The surface this nanobody covers is mostly helical, with two neighbouring tryptophans, a patch of threonine and tyrosine, and a stretch rich in arginine. It belongs to a DUF3263 domain-containing protein from Actinomycetes.

Here is the target: MTASPADSSGRPVAPSTGALGERGTHLLDFERAWWKYAGSKDEGIREQFGMSTTRYYQALNALLDDPAAMAYDALLVKRLRRERDRRQRERSARRLQGR

And here is the starting binder: EVQLVESGGGLVQPGGSLRLSCAASGRTSSIRIMAWYRQAPGKGRELVAGIFSDGETDYADSVKGRFTISRDNAKNTLYLQMNSLRPEDTAVYYCAAYAWVPLGGDDGLYTYKSYWGQGTLVTVSS

This is the structural model for those sequences.
């Protein structure tokens, strides 16, 4: 593992939001916490990001495949990937059953 | 659709225990998070504890060490074991479930829809 570059103060700089960006870290933090405040997820997306639900999930899906997201919060990203896979399997099974 | 029915509330003395139950029925296979919230008179609804489908849990600081959330997947039932109860735990306790819902089309996009029970009253009175 290579050492992080130092900042101007001489302190080592850990892998940070720079690789993932402020928007990326905000998206993952929201995914971790949105349900805790007893609110609508869609309303929170609008309030926190100013996005449509569709655009939000497009950004999130792209983020889940970014190695920087895994570095930021591996447990959350692994859970979100498993949930994505499960949803896809359930959708495929329903098509076979003739919804 | 998911239906949630809470039970187990009641009147208890400080230091006592209660176990709340929440029976889930309907299309429960898409539920990914279940949780207990509570609402005291004149206050907003606050998280008490939550559990993910993979078993990970989270607790409000005020209940850590006293309350335990668990889920029996075979019975589709969520539990809250409440020990060492205090007067400030007095509230209506609500069960909630969050299930994925497709946004439409075949693009794999989703959101979460919330389902709520009617609540069960817990009164802790000296």
């Amino acid at each position: 593992m290579t050492a992080s570059p130092a900042d101007s103060s001489g302190r080592p700089v850990a892998p940070s939001t720079g690789a993932l960006g402020e928007r990326g870290t905000h998206l993952l933090d929201f995914e971790r916490a949105w349900w805790k405040y007893a609110g609508s997820k869609d309303e929170g997306i609008r309030e926190q990001f100013g996005m449509s639900t569709t655009r939000y999930y497009q950004a999130l899906n792209a983020l889940l495949d970014d190695p920087a997201a895994m570095a930021y919060d591996a447990l959350l990203v692994k859970r979100l990937r498993r949930e994505r896979d499960r949803r896809q399997r359930e959708r495929s099974a329903r098509r076979l059953q003739g919804r | 659709e998911v239906q949630l029915v809470e039970s187990g509330g009641g009147l208890v003395q400080p230091g006592g225990s209660l176990r709340l139950s929440c029976a889930a029925s309907g299309r429960t296979s898409s539920i990914r998070i279940m949780a207990w919230y509570r609402q005291a008179p004149g206050k907003g609804r606050e998280l008490v504890a939550g559990i993910f489908s993979d078993g990970e849990t989270d607790y409000a600081d005020s209940v850590k060490g006293r309350f335990t959330i668990s889920r029996d997947n075979a019975k589709n039932t969520l539990y809250l074991q409440m020990n060492s109860l205090r007067p400030e735990d007095t509230a209506v306790y609500y069960c909630a479930a969050y299930a994925w819902v497709p946004l439409g089309g075949d693009d794999g996009l989703y959101t979460y829809k919330s389902y709520w029970g009617q609540g069960t009253l817990v009164t802790v009175s000296s």

Every structure and outcome that follows is a computed prediction, untested by experiment. Numbering runs sequentially along each chain rather than by an antibody scheme. Each candidate mutates the best binder so far, the parent sequence.

Leucine 103, in the binder's CDR3 loop, rests against target Thr53. If we change leucine 103 to isoleucine, should we expect a tighter or a looser hold on the target? Neither; predicted binding is about the same. Isoleucine only grazes target Thr53 and Thr54, suggesting that close packing here matters little. The parent sequence stays.

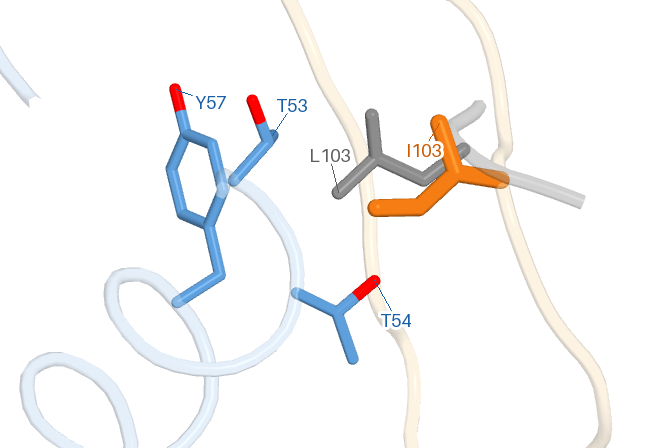
Leucine 103 to isoleucine, with the old side chain gray, the new one orange, and target Thr53, Thr54 and Tyr57 blue. These views use one predicted model apiece and draw its polar contacts as dashes; the description keeps to bonds found in a majority of the models.

In CDR1, isoleucine 33 lies against target Trp35. After changing isoleucine 33 to valine, how well does the nanobody bind? About as well as before, by prediction. Valine is one carbon smaller but still reaches the tryptophan, which seems sufficient. We retain isoleucine.

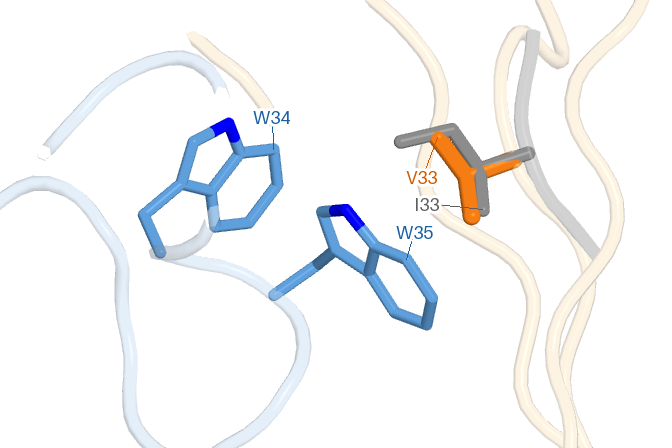
Isoleucine 33 to valine, beside target Trp34 and Trp35.

Now take serine 30 to asparagine, aspartate 54 to glutamate, tryptophan 100 to tyrosine and leucine 103 to tryptophan. The serine has no steady partner, the aspartate pairs with target Arg79 and Arg82, the tryptophan meets target Arg87 and Glu90, and the leucine meets target Thr53. Is this likely to hurt? Yes, predicted binding drops, and we leave it. No reliable bound structure emerges, so contacts cannot tell us why.

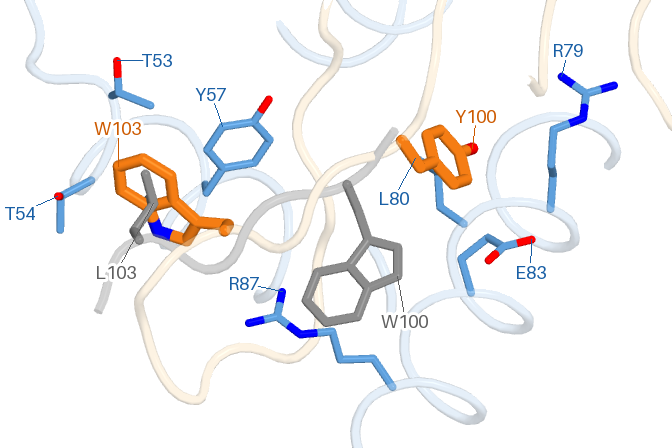
Leucine 103 to tryptophan and tryptophan 100 to tyrosine, with target Thr53, Glu83 and Arg87.

Consider arginine 27 to glutamate, serine 29 to threonine, leucine 103 to aspartate and glycine 105 to arginine. The first two lack steady contacts, the leucine touches target Thr53, and the glycine brushes target Arg91. Keep, cut or indifferent? Cut; modelled binding worsens. The new arginine's backbone hydrogen-bonds to target Arg91, but the Thr53 contact goes, as does the bond from binder Thr111 to target Asp42. Those losses may outweigh the gain.

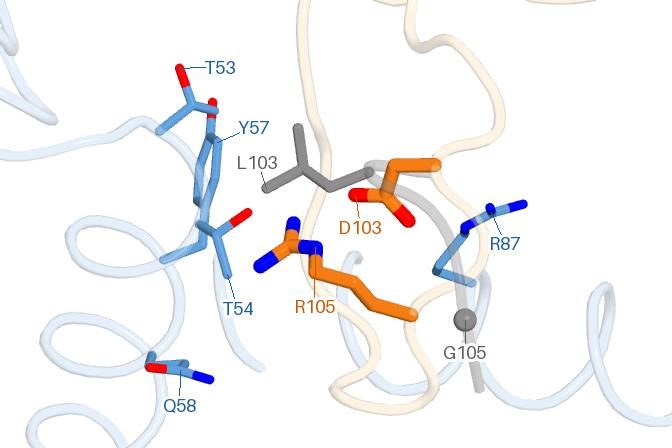
Glycine 105 to arginine and leucine 103 to aspartate, with target Thr53 and Arg87.

Tryptophan 100 leans on target Arg87 and Glu90. What does tryptophan 100 to glutamate do to affinity? It is predicted to raise it. Glutamate forms salt bridges with target Arg86 and Arg87 while still lying against the latter. Matching this positive patch apparently outweighs losing bridges from binder Arg32 to target Glu90 and binder Asp54 to target Arg79. This becomes the parent sequence.

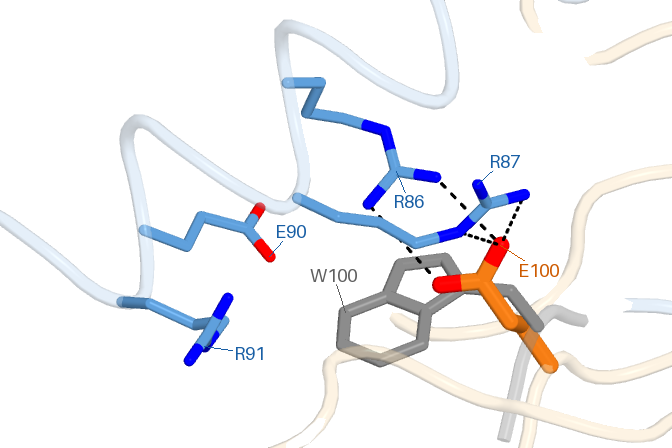
Tryptophan 100 to glutamate, among target Arg86, Arg87, Glu90 and Arg91.

Aspartate 106 pairs with target Arg95, and its backbone hydrogen-bonds to target Arg91. What comes of aspartate 106 to glycine? No meaningful shift in computed binding. Glycine holds neither contact, so both look dispensable, perhaps because water competes for them. The parent sequence is unchanged.

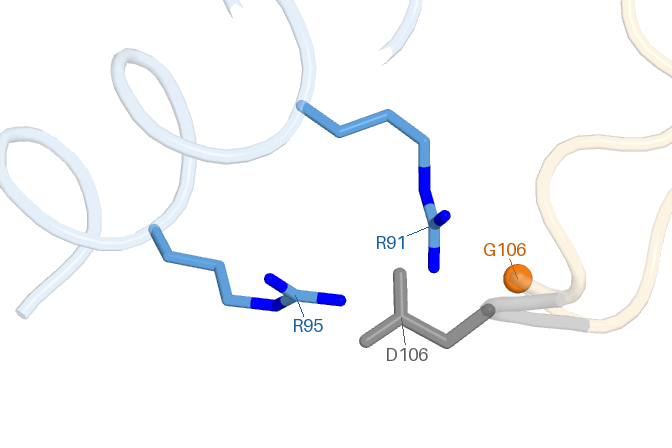
Aspartate 106 to glycine, near target Arg91 and Arg95.

Another candidate combines arginine 32 to glutamine, alanine 35 to leucine, leucine 103 to glycine and leucine 109 to glutamine. On the target, the originals respectively sit near Arg86, touch Trp35, skim Thr53 and Thr54, and press against Thr54 and Gln58. Better or worse? Far worse in the prediction, so it is dropped. Binder Gln109 hydrogen-bonds to target Thr54, but binder Asp106 and Trp116 lose target Arg95 and Ala38. Leucine might crowd target Trp35, though no mutation is isolated.

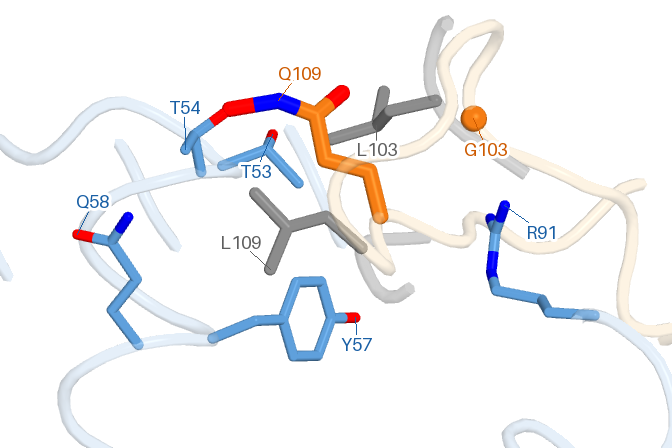
Leucine 109 to glutamine and leucine 103 to glycine, with target Thr53, Thr54 and Gln58.

Suppose we change alanine 35 to methionine, glycine 50 to methionine, tyrosine 98 to tryptophan and tyrosine 110 to leucine. The first three border target Trp35, while the fourth lies against target Tyr57 and hydrogen-bonds to target Arg87. How well does this bind? Far less well, the model predicts, and we discard it. Without a dependable bound arrangement, overcrowding around target Trp35 is only a guess.

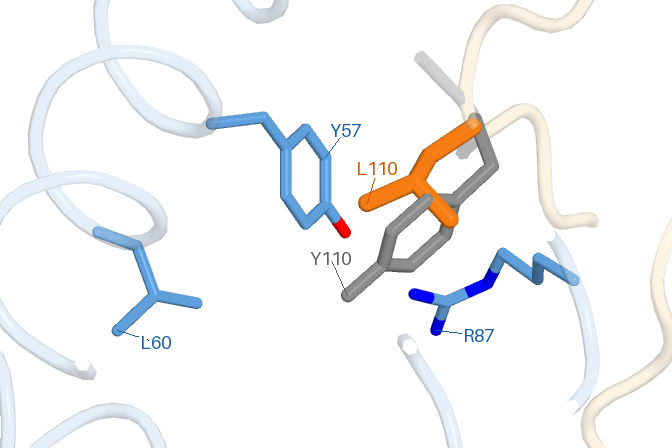
Tyrosine 110 to leucine, overlaid on the parent's pose, with target Tyr57, Leu60 and Arg87.

Try aspartate 106 to asparagine, glycine 108 to glutamate, leucine 109 to isoleucine and tyrosine 112 to alanine. On the target, the aspartate holds Arg91 and Arg95, the glycine skims Arg87 and Arg91, the leucine meets Thr54 and Gln58, and the tyrosine meets Trp34 and Lys41. Should we expect harm? Yes, predicted binding falls, and the parent sequence stands. Binder Asn106 has no steady partner, and Ile109 loses target Gln58. Binder Ala112 keeps both neighbours but offers less surface than a ring, one possible cause among several.

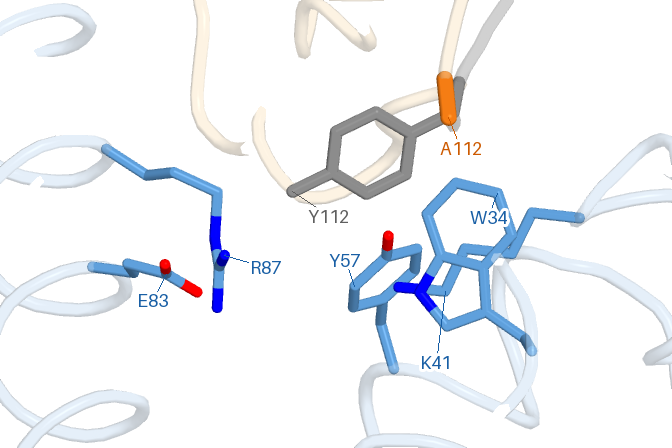
Tyrosine 112 to alanine, beside target Trp34 and Lys41.

Next come alanine 35 to phenylalanine, aspartate 54 to glutamate, tyrosine 98 to valine and glycine 108 to glutamine. The alanine touches target Trp35, the aspartate pairs with target Arg82, the tyrosine spans both target tryptophans, and the glycine brushes target Arg87 and Arg91. What is your call? Cut; computed binding worsens sharply. The Arg82 bridge survives and new contacts appear, yet binder Val98 misses target Trp35, which binder Phe35 touches. Rearranging bulk around that tryptophan may be costly.

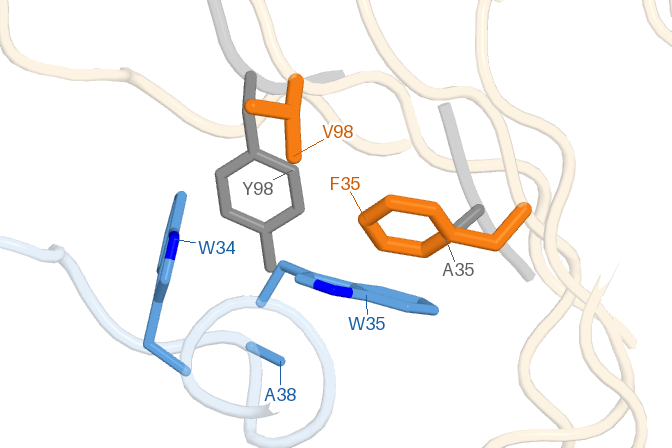
Tyrosine 98 to valine and alanine 35 to phenylalanine, around target Trp34, Trp35 and Ala38.

Tyrosine 110 contacts target Tyr57 and Arg87. What does tyrosine 110 to aspartate do to affinity? It lowers predicted affinity, so tyrosine stays. Aspartate still touches target Arg87 but loses the hydrogen bond to it and the contact with target Tyr57. Even beside an arginine, a ring's reach seems worth more here than negative charge.

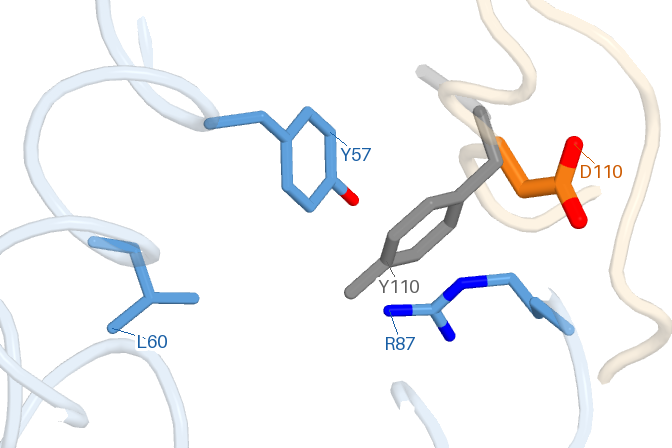
Tyrosine 110 to aspartate, with target Tyr57, Leu60 and Arg87.

In CDR2, aspartate 54 pairs with target Arg82. What follows from aspartate 54 to arginine? No real change in modelled binding, and we retain aspartate. A salt bridge gives way to neighbouring positive charges, so the contacts do not explain this tolerance; perhaps the position contributes little.

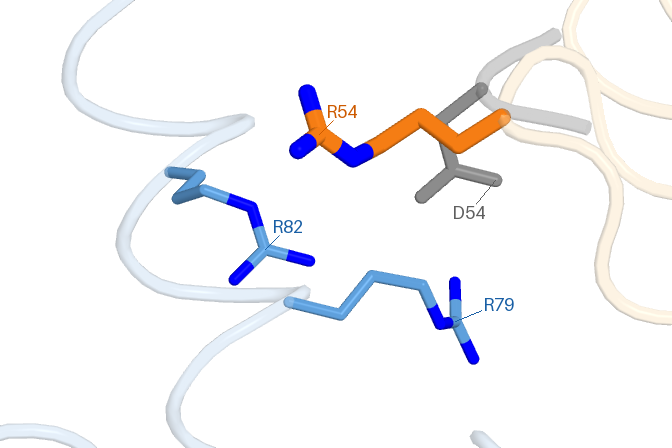
Aspartate 54 to arginine, near target Arg79 and Arg82.

Now combine isoleucine 33 to tyrosine, aspartate 107 to histidine, tyrosine 110 to glutamine and threonine 111 to arginine. On the target, the originals respectively touch Trp35, graze Arg91, span Tyr57 and Arg87, and hydrogen-bond to Asp42. How does this candidate compare with the parent sequence? It is predicted to bind much worse, so we pass. Binder Arg111 pairs with target Asp42 and Gln110 makes a backbone hydrogen bond to target Tyr57. However, some packing against target Trp35, Lys41 and Tyr57 disappears, which may matter more.

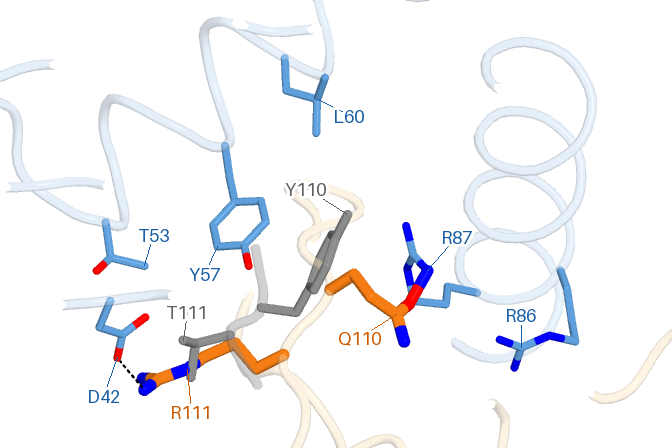
Tyrosine 110 to glutamine and threonine 111 to arginine, with target Asp42, Tyr57 and Arg87.

Glutamate 100 bridges target Arg86 and Arg87. After glutamate 100 to leucine, how does binding fare? It is expected to be far weaker. Leucine rests against target Glu83 and Arg87 but cannot form salt bridges, and binder Tyr110 loses target Tyr57. This supports charge pairing as the value of glutamate, which stays.

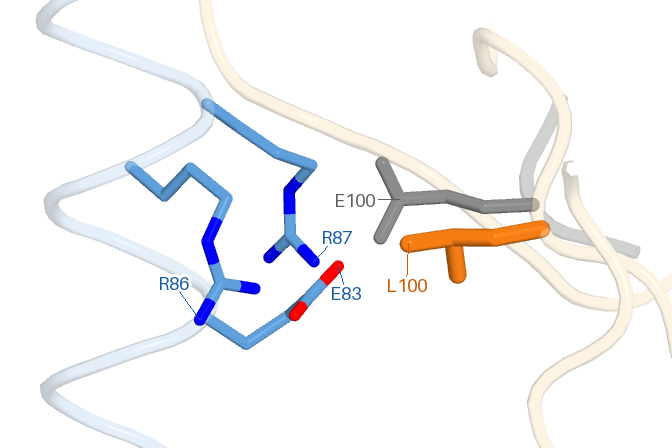
Glutamate 100 to leucine, among target Glu83, Arg86 and Arg87.

Take arginine 32 to threonine, phenylalanine 52 to glutamine, leucine 109 to isoleucine and tyrosine 110 to glutamate. On the target, the arginine neighbours Arg86, the phenylalanine covers Trp35 and Arg79, the leucine meets Thr54 and Gln58, and the tyrosine meets Tyr57 and Arg87. Will this hurt? Yes, the model expects weaker binding, and we set it aside. Binder Glu110 gains a salt bridge to target Arg87, while Gln52 hydrogen-bonds to target Arg79 but leaves target Trp35. The new polar contacts may not repay losing two aromatic rings.

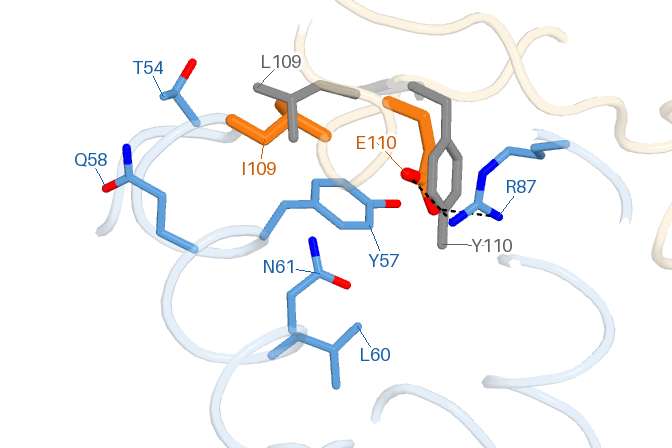
Tyrosine 110 to glutamate and leucine 109 to isoleucine, with target Thr54, Tyr57 and Arg87.

Consider serine 53 to aspartate, leucine 103 to isoleucine, aspartate 106 to glycine and leucine 109 to glycine. The serine has no steady partner; the others respectively skim target Thr53 and Thr54, hold target Arg91 and Arg95, and meet target Thr54 and Gln58. Keep, cut or indifferent? Keep; predicted binding improves greatly. Binder Ile103 settles against target Thr53, the new glycines make only glancing contact, and binder Asp53 finds no partner. Glycine may let CDR3 resettle: the backbones of binder Gly105 and Gly108 now hydrogen-bond to target Arg94 and Thr54, and binder Asp107 pairs with target Arg95. The mutations at 103 and 106 are neutral alone, and none of the four can take sole credit.

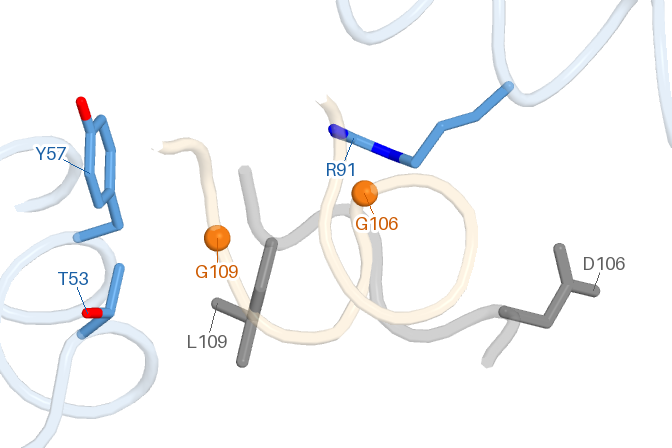
Aspartate 106 to glycine and leucine 109 to glycine, with the old binder overlaid on the new pose beside target Thr53, Tyr57 and Arg91.

That candidate, which also carries tryptophan 100 to glutamate, is the best overall, with a confidently modelled interface and far better predicted binding than the start.

Its sequence is: EVQLVESGGGLVQPGGSLRLSCAASGRTSSIRIMAWYRQAPGKGRELVAGIFDDGETDYADSVKGRFTISRDNAKNTLYLQMNSLRPEDTAVYYCAAYAEVPIGGGDGGYTYKSYWGQGTLVTVSS

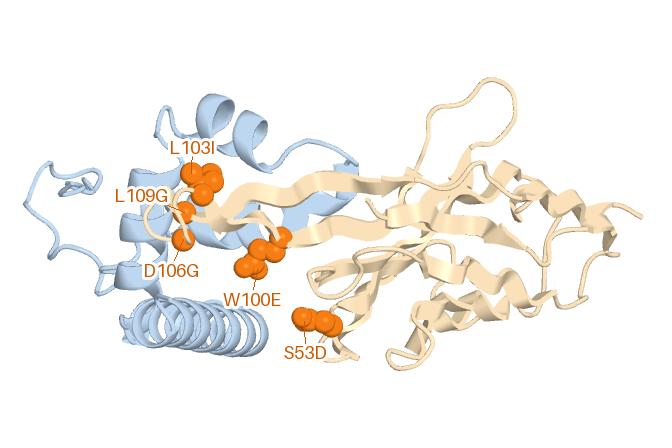
The final complex, with the target pale blue, the binder pale orange and side chains that differ from the start as orange spheres.

So what does this target want? The clearest preferences in the predictions are glutamate at binder position 100, facing target Arg86 and Arg87, and tyrosine at 110, spanning target Tyr57 and Arg87. On evidence from combined mutations, they also favor keeping binder Phe52, Tyr98 and Tyr112 around the target's tryptophans, a small residue at binder position 35, and a glycine-rich CDR3 whose backbone can approach the surface. Binder position 33 accepts isoleucine or valine, and the salt bridges from 54 and 106 appear optional. The predictions argue against a hydrophobic residue at 100, added bulk around target Trp35, and trading the binder's other aromatic contacts for small or polar side chains.